# Changing a minibinder against a bacterial DUF4143 protein, residue by residue

Our target was a bacterial DUF4143 domain-containing protein, or possibly one domain of it: MVPLWFWRTVQGTEVDLLVEHGGRLIAIETKFTENPDHSALKGIKALKRFYGEALFEKGYIACRTQSPFPLDKDVEALPVSHIDQYLE

Our starting design was this 91-residue minibinder: MDEEFEKAKEIAKKGDPSNKEIAEIARLIIQNPNKPEKKKELLKILVEIAKKDPSFESFRPDLEEVERKINEERFKRAAILFALLYMIARQ

A model of the two together, with the target as the first chain:
């Protein structure tokens, strides 16, 4: 099974990286901003609808923020330099 | 000779790989359990090209972090970080 890939729907909705972790999915978006808002969740929400909530583990917005903060119940904004620590 | 790594190096050197191509290069590095010298070489090529690209100017400290991971032979972590930086910088 491939642990990492770029995900895009026929409609053009994208998630920059999708990683398999323990039989479930971690979705990662990238945003060139210090403070992503809820609009950044569009791709991850589409991915959750496509694969179903049971297969979804966590979402991350890799961005320019200085410290982690929650953006949604199961999505966290992180400094891009920290993201690999969360994919163990 | 590993044809997959040579093809990946050519893609990186020819200029402007797509987000899909960068993800595929990262996957190649992650999925191969061996070939540390090939992984290191490919990652160094990517970083050197990024250092010359104006889009990465504000990400210089992050590229230095990728270099540190390469030197520590943490190739999976280096590949993931670089791919994400590349995708951010192209926005």

Let's begin with the site. The binder's fifth helix lay across a hydrophobic patch that included target Leu17, Ile28, Phe32, Val80 and Ile83. To the sides, its second helix met target Leu4 and Phe6, and one of its loops reached target Arg64. Keep in mind that the structures and effects on binding are a prediction model's presumably sensible guesses, and none was measured.

## Trial 1: L81F

L81F, in the fifth helix, left predicted binding essentially unchanged. Binder Leu81 rested against target Val80, and phenylalanine kept that contact while also reaching target Ser81. There seemed to be room for a ring but little to gain from it, so leucine stayed.

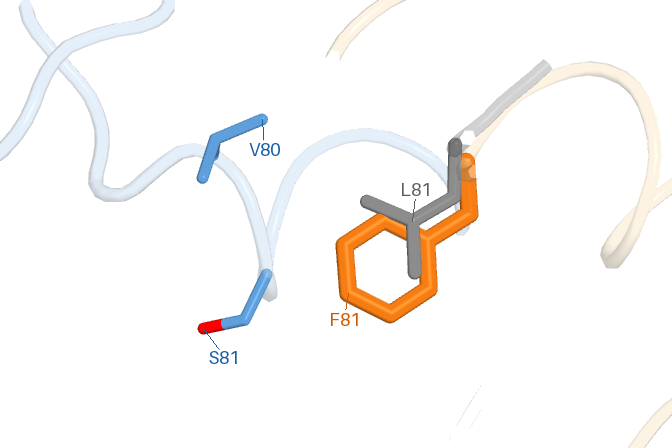
L81F beside target Val80 and Ser81, with the old side chain in gray, the new one in orange and target residues in blue. Throughout, dashed lines are the polar contacts of just the one model drawn; only those that persist from model to model count as bonds in the text.

## Trial 2: R77K

With R77K, a turn earlier, the prediction came out about level. Binder Arg77 formed salt bridges with target Asp84 and Glu88, whereas lysine only leaned against Asp84. Those bridges may have been worth little, as is common where water competes for the charges. Arginine was retained.

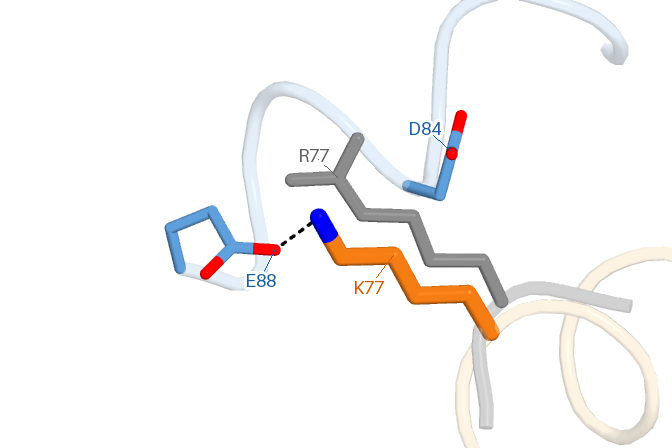
R77K with target Asp84 and Glu88.

## Trial 3: D62Y

The predicted effect of D62Y, in the fourth helix, was negative. Binder Asp62 only grazed target Ser81, and the tyrosine could not be placed reliably, so the contacts did not explain the result. The starting design stood.

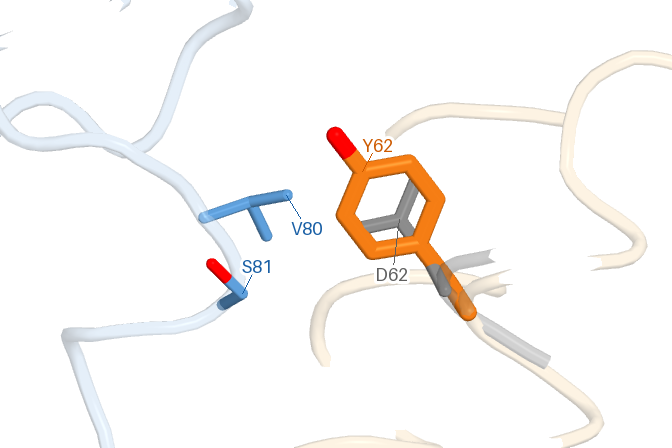
D62Y near target Val80 and Ser81.

## Trial 4: I88M

I88M, near the end of the fifth helix, was predicted to boost binding. Binder Ile88 touched target Thr30, Phe32 and Val80. Methionine kept these and added target Lys31, Cys63 and Arg64, probably because its longer, unbranched chain could follow the surface further. This became the best design so far.

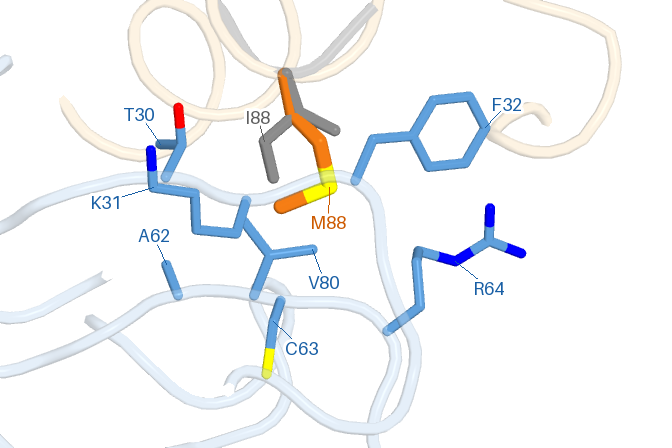
I88M among target Thr30, Lys31, Phe32, Cys63, Arg64 and Val80.

## Trial 5: L85Y

Made on top of I88M, L85Y came out ahead in the prediction. Both side chains met target Val80 from the fifth helix. Around them, binder Leu84 gained contact with that valine, binder Met88 lost it, and binder Lys69 lost its salt bridge to target Asp84. The helix may have settled more comfortably, although these contacts gave no clear reason. Tyr85 was carried forward.

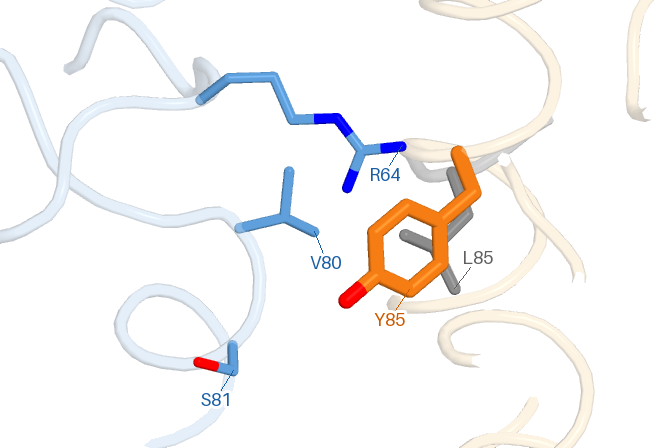
L85Y with target Arg64, Val80 and Ser81.

## Trial 6: Y85W

At the same position, Y85W was predicted to diminish binding sharply. Tryptophan hardly reached target Val80, and binder Leu81 and Leu84 both lost hold of it. Binder Met88 regained that contact and the Lys69 salt bridge returned, without making up the difference. Perhaps the double ring pushed the helix out of place where a single ring had fitted. Tyrosine remained.

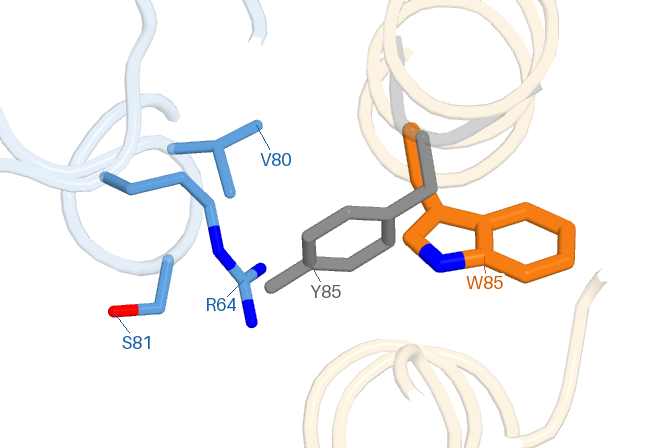
Y85W with target Arg64, Val80 and Ser81.

## Trial 7: M88Y

M88Y fell far behind the best design so far in the prediction. Tyrosine kept most of the methionine's partners and picked up target Val80, but it missed target Cys63, and binder Phe59 came away from target Arg64. A rigid ring probably fitted this corner less well than a flexible chain. The change was dropped.

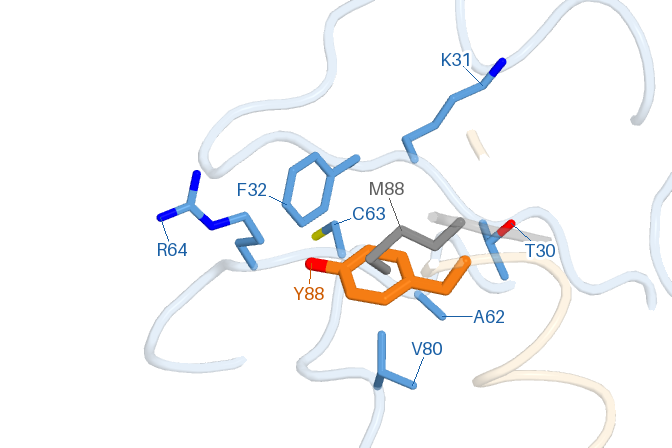
M88Y among target Thr30, Lys31, Phe32, Cys63, Arg64 and Val80.

## Trial 8: M87Q

Next door, M87Q greatly reduced predicted binding. Binder Met87 lay against target Asp16 and Leu17, while glutamine held only Asp16. Binder Asn19 and Lys20 also parted from target Phe6. Glutamine is about as long as methionine, so the likely problem was a polar amide facing a greasy leucine. Met87 stayed.

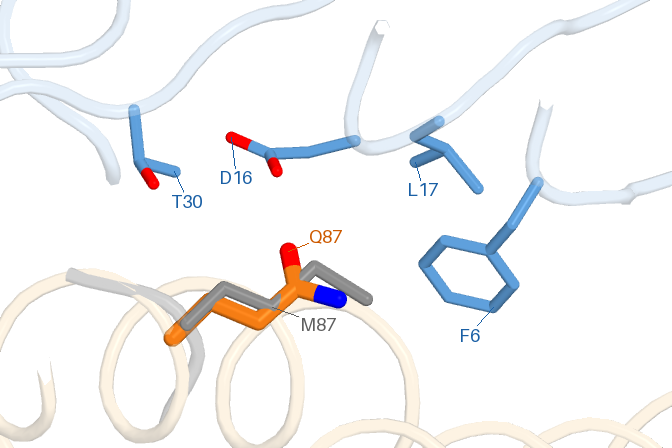
M87Q with target Phe6, Asp16, Leu17 and Thr30.

## Trial 9: M88L

The design with M88L was predicted to bind much more weakly. Leucine fell short of target Cys63, and binder Asp62 lost a salt bridge to target Arg64. Notice that isoleucine, tyrosine and leucine all missed the cysteine that methionine touched. That suggested a need for slender reach as well as hydrophobicity, and Met88 was kept.

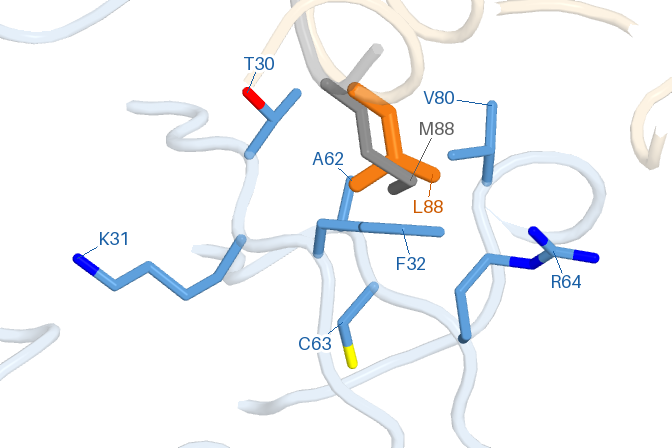
M88L among target Thr30, Lys31, Phe32, Cys63 and Arg64.

## Trial 10: L84T

L84T, midway along the fifth helix, had a negative predicted effect. Binder Leu84 sat among target Leu17, Ile28, Thr30, Val80 and Ile83, of which threonine retained only Val80 and Ile83. The shorter, more polar side chain presumably left this hollow underfilled, and it was not adopted.

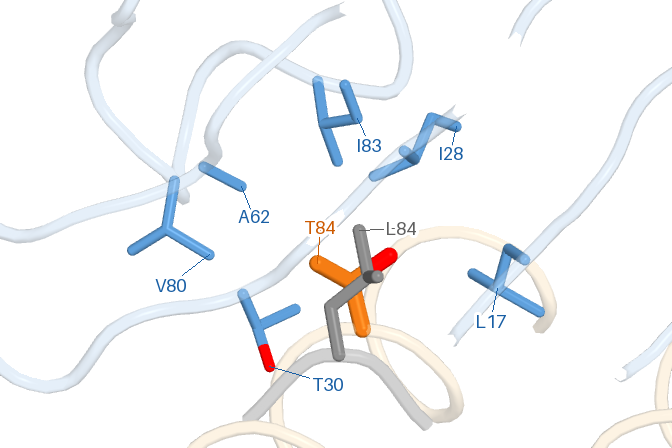
L84T amid target Leu17, Ile28, Thr30, Val80 and Ile83.

## Trial 11: R27I

Over in the second helix, R27I came out behind in the prediction. Binder Arg27 donated a hydrogen bond to the backbone of target Leu4, which isoleucine's side chain could not do, though it still touched that residue. Binder Ala23 also lost contact with target Phe6. Either loss might have mattered, and arginine stayed.

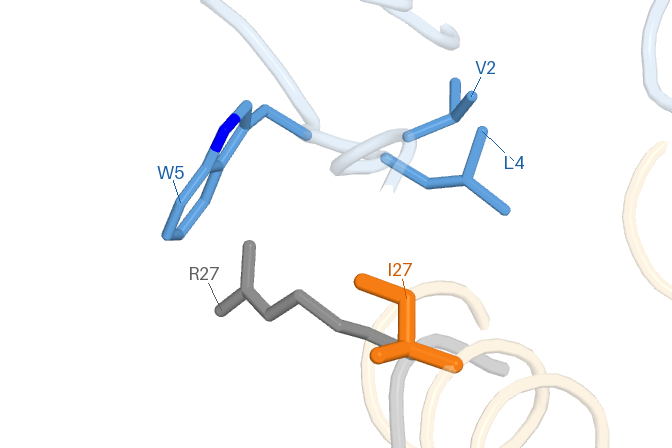
R27I beside target Val2, Leu4 and Trp5.

## Trial 12: I80F

Back in the fifth helix, I80F improved predicted binding. Binder Ile80 had touched target Leu4 and Leu87, whereas the ring lay against target Ile28, Ile83, Asp84 and Gln85. Binder Ile30 took over the contact with target Leu87, and binder Arg77 traded its salt bridge with target Asp84 for a hydrogen bond to the backbone of target Ile83.

The broader side chain may have filled this edge of the patch better, enough to outweigh the loss of binder Arg27's hydrogen bond. Phe80 joined Tyr85 and Met88 in the best design so far.

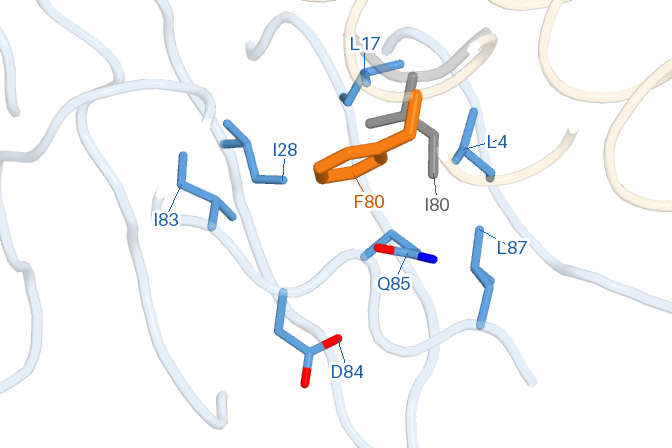
I80F with target Leu4, Ile28, Ile83, Asp84, Gln85 and Leu87.

## Trial 13: L81A

L81A was predicted to diminish binding. Alanine scarcely brushed target Val80, the leucine's partner, and binder Arg77 lost its hydrogen bonds to the target backbone at Ser81 and Ile83. Since phenylalanine had been tolerated earlier, this position appeared to need a certain minimum of nonpolar bulk. Leucine was retained.

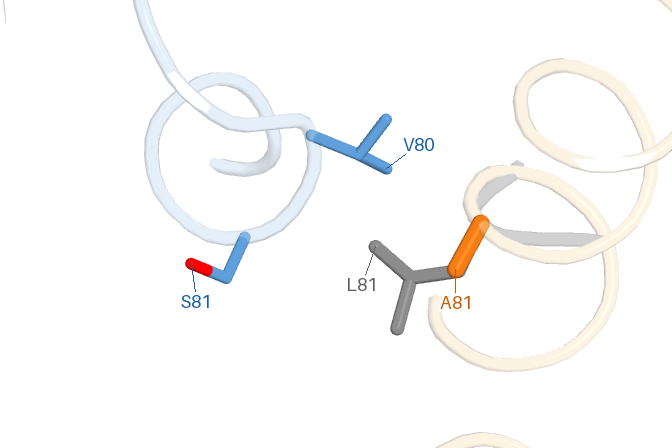
L81A beside target Val80 and Ser81.

## Trial 14: F59Q

In the binder's loop, F59Q reduced predicted binding. Binder Phe59 lay against target Phe32 and Arg64. Glutamine kept only Phe32, and the backbone of binder Ser58 lost its hydrogen bond to the arginine. Aromatic faces pair well with arginine, so the ring may have helped hold this arrangement together. Phe59 remained.

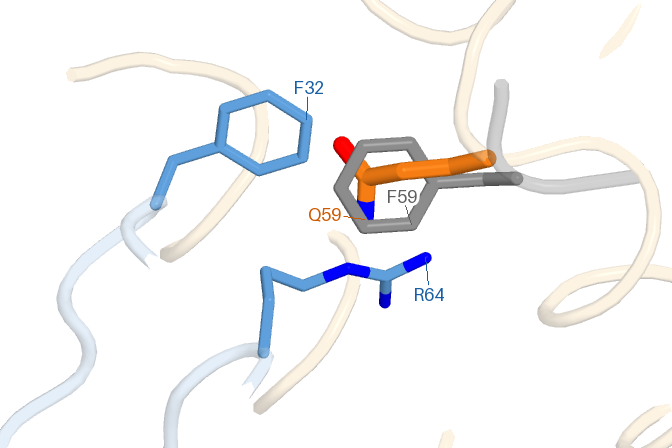
F59Q with target Phe32 and Arg64.

## Trial 15: L84F

For L84F, the predicted effect was strongly negative. Phenylalanine kept the leucine's partners and even added target Trp5, and salt bridges formed elsewhere. But binder Phe80 lost target Ile28, binder Ile30 lost target Leu87, and binder Lys20 lost target Phe6. The ring probably crowded a hollow that threonine had underfilled, and leucine kept its place.

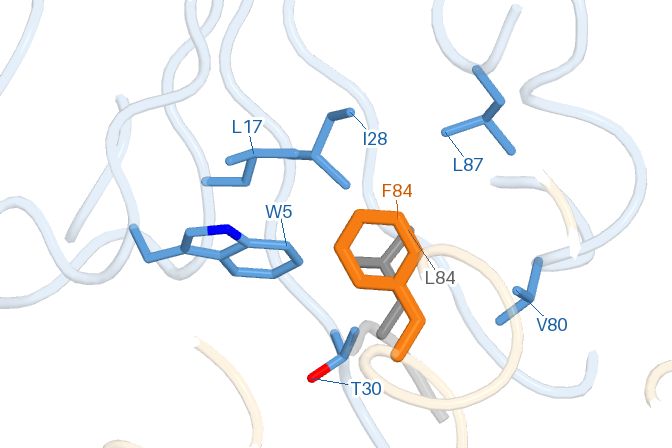
L84F amid target Trp5, Leu17, Ile28, Thr30, Val80 and Leu87.

## Trial 16: K20I

K20I, in the second helix, made no appreciable difference to predicted binding. Both side chains rested on target Phe6, suggesting that lysine's hydrocarbon stem already did what isoleucine could. Binder Arg27 recovered its hydrogen bond to target Leu4 without evident benefit. The change was not carried forward.

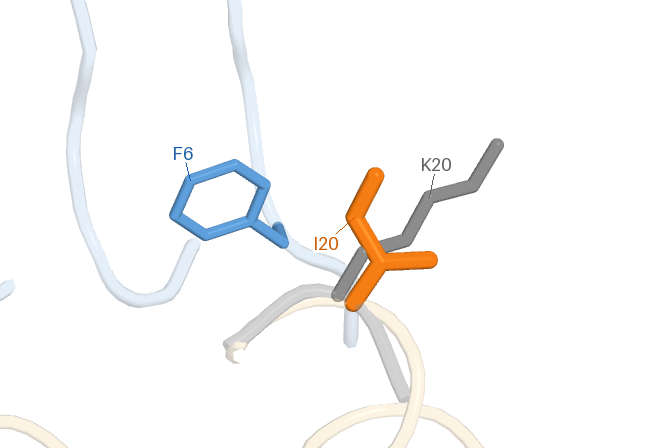
K20I beside target Phe6.

## The final design and its lessons

The best design overall combined I80F, L85Y and I88M, and it was predicted to bind much more tightly than the start, with a confidently modelled interface.

Here is its sequence: MDEEFEKAKEIAKKGDPSNKEIAEIARLIIQNPNKPEKKKELLKILVEIAKKDPSFESFRPDLEEVERKINEERFKRAAFLFALYYMMARQ

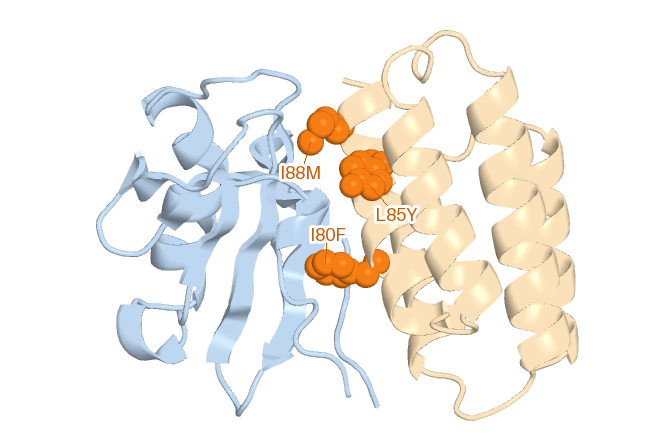
The whole final complex, with the target in pale blue, the binder in pale orange and the side chains changed by I80F, L85Y and I88M as orange spheres.

So what did this target want? The predictions favored a hydrophobic fifth helix with carefully sized side chains. On the binder, that meant a medium-sized leucine at 84, a nonpolar methionine at 87 against target Leu17, and a flexible methionine at 88 reaching target Cys63. Phenylalanine at 80 and tyrosine at 85 were preferred, while either leucine or phenylalanine served at 81.

Around that core, the predictions favored binder Phe59 and Asp62 beside target Arg64, and arginine over isoleucine at binder position 27, though its hydrogen bond came and went. Binder positions 20 and 77 each tolerated the one alternative tried.

What they disfavored was shrinking the core or making it polar, as in L81A, L84T and M87Q, giving up methionine's reach, as in M88L, or adding bulk where space seemed limited, as in L84F, Y85W and M88Y. On this surface, a close nonpolar fit appeared to matter more to predicted binding than extra salt bridges at the rim.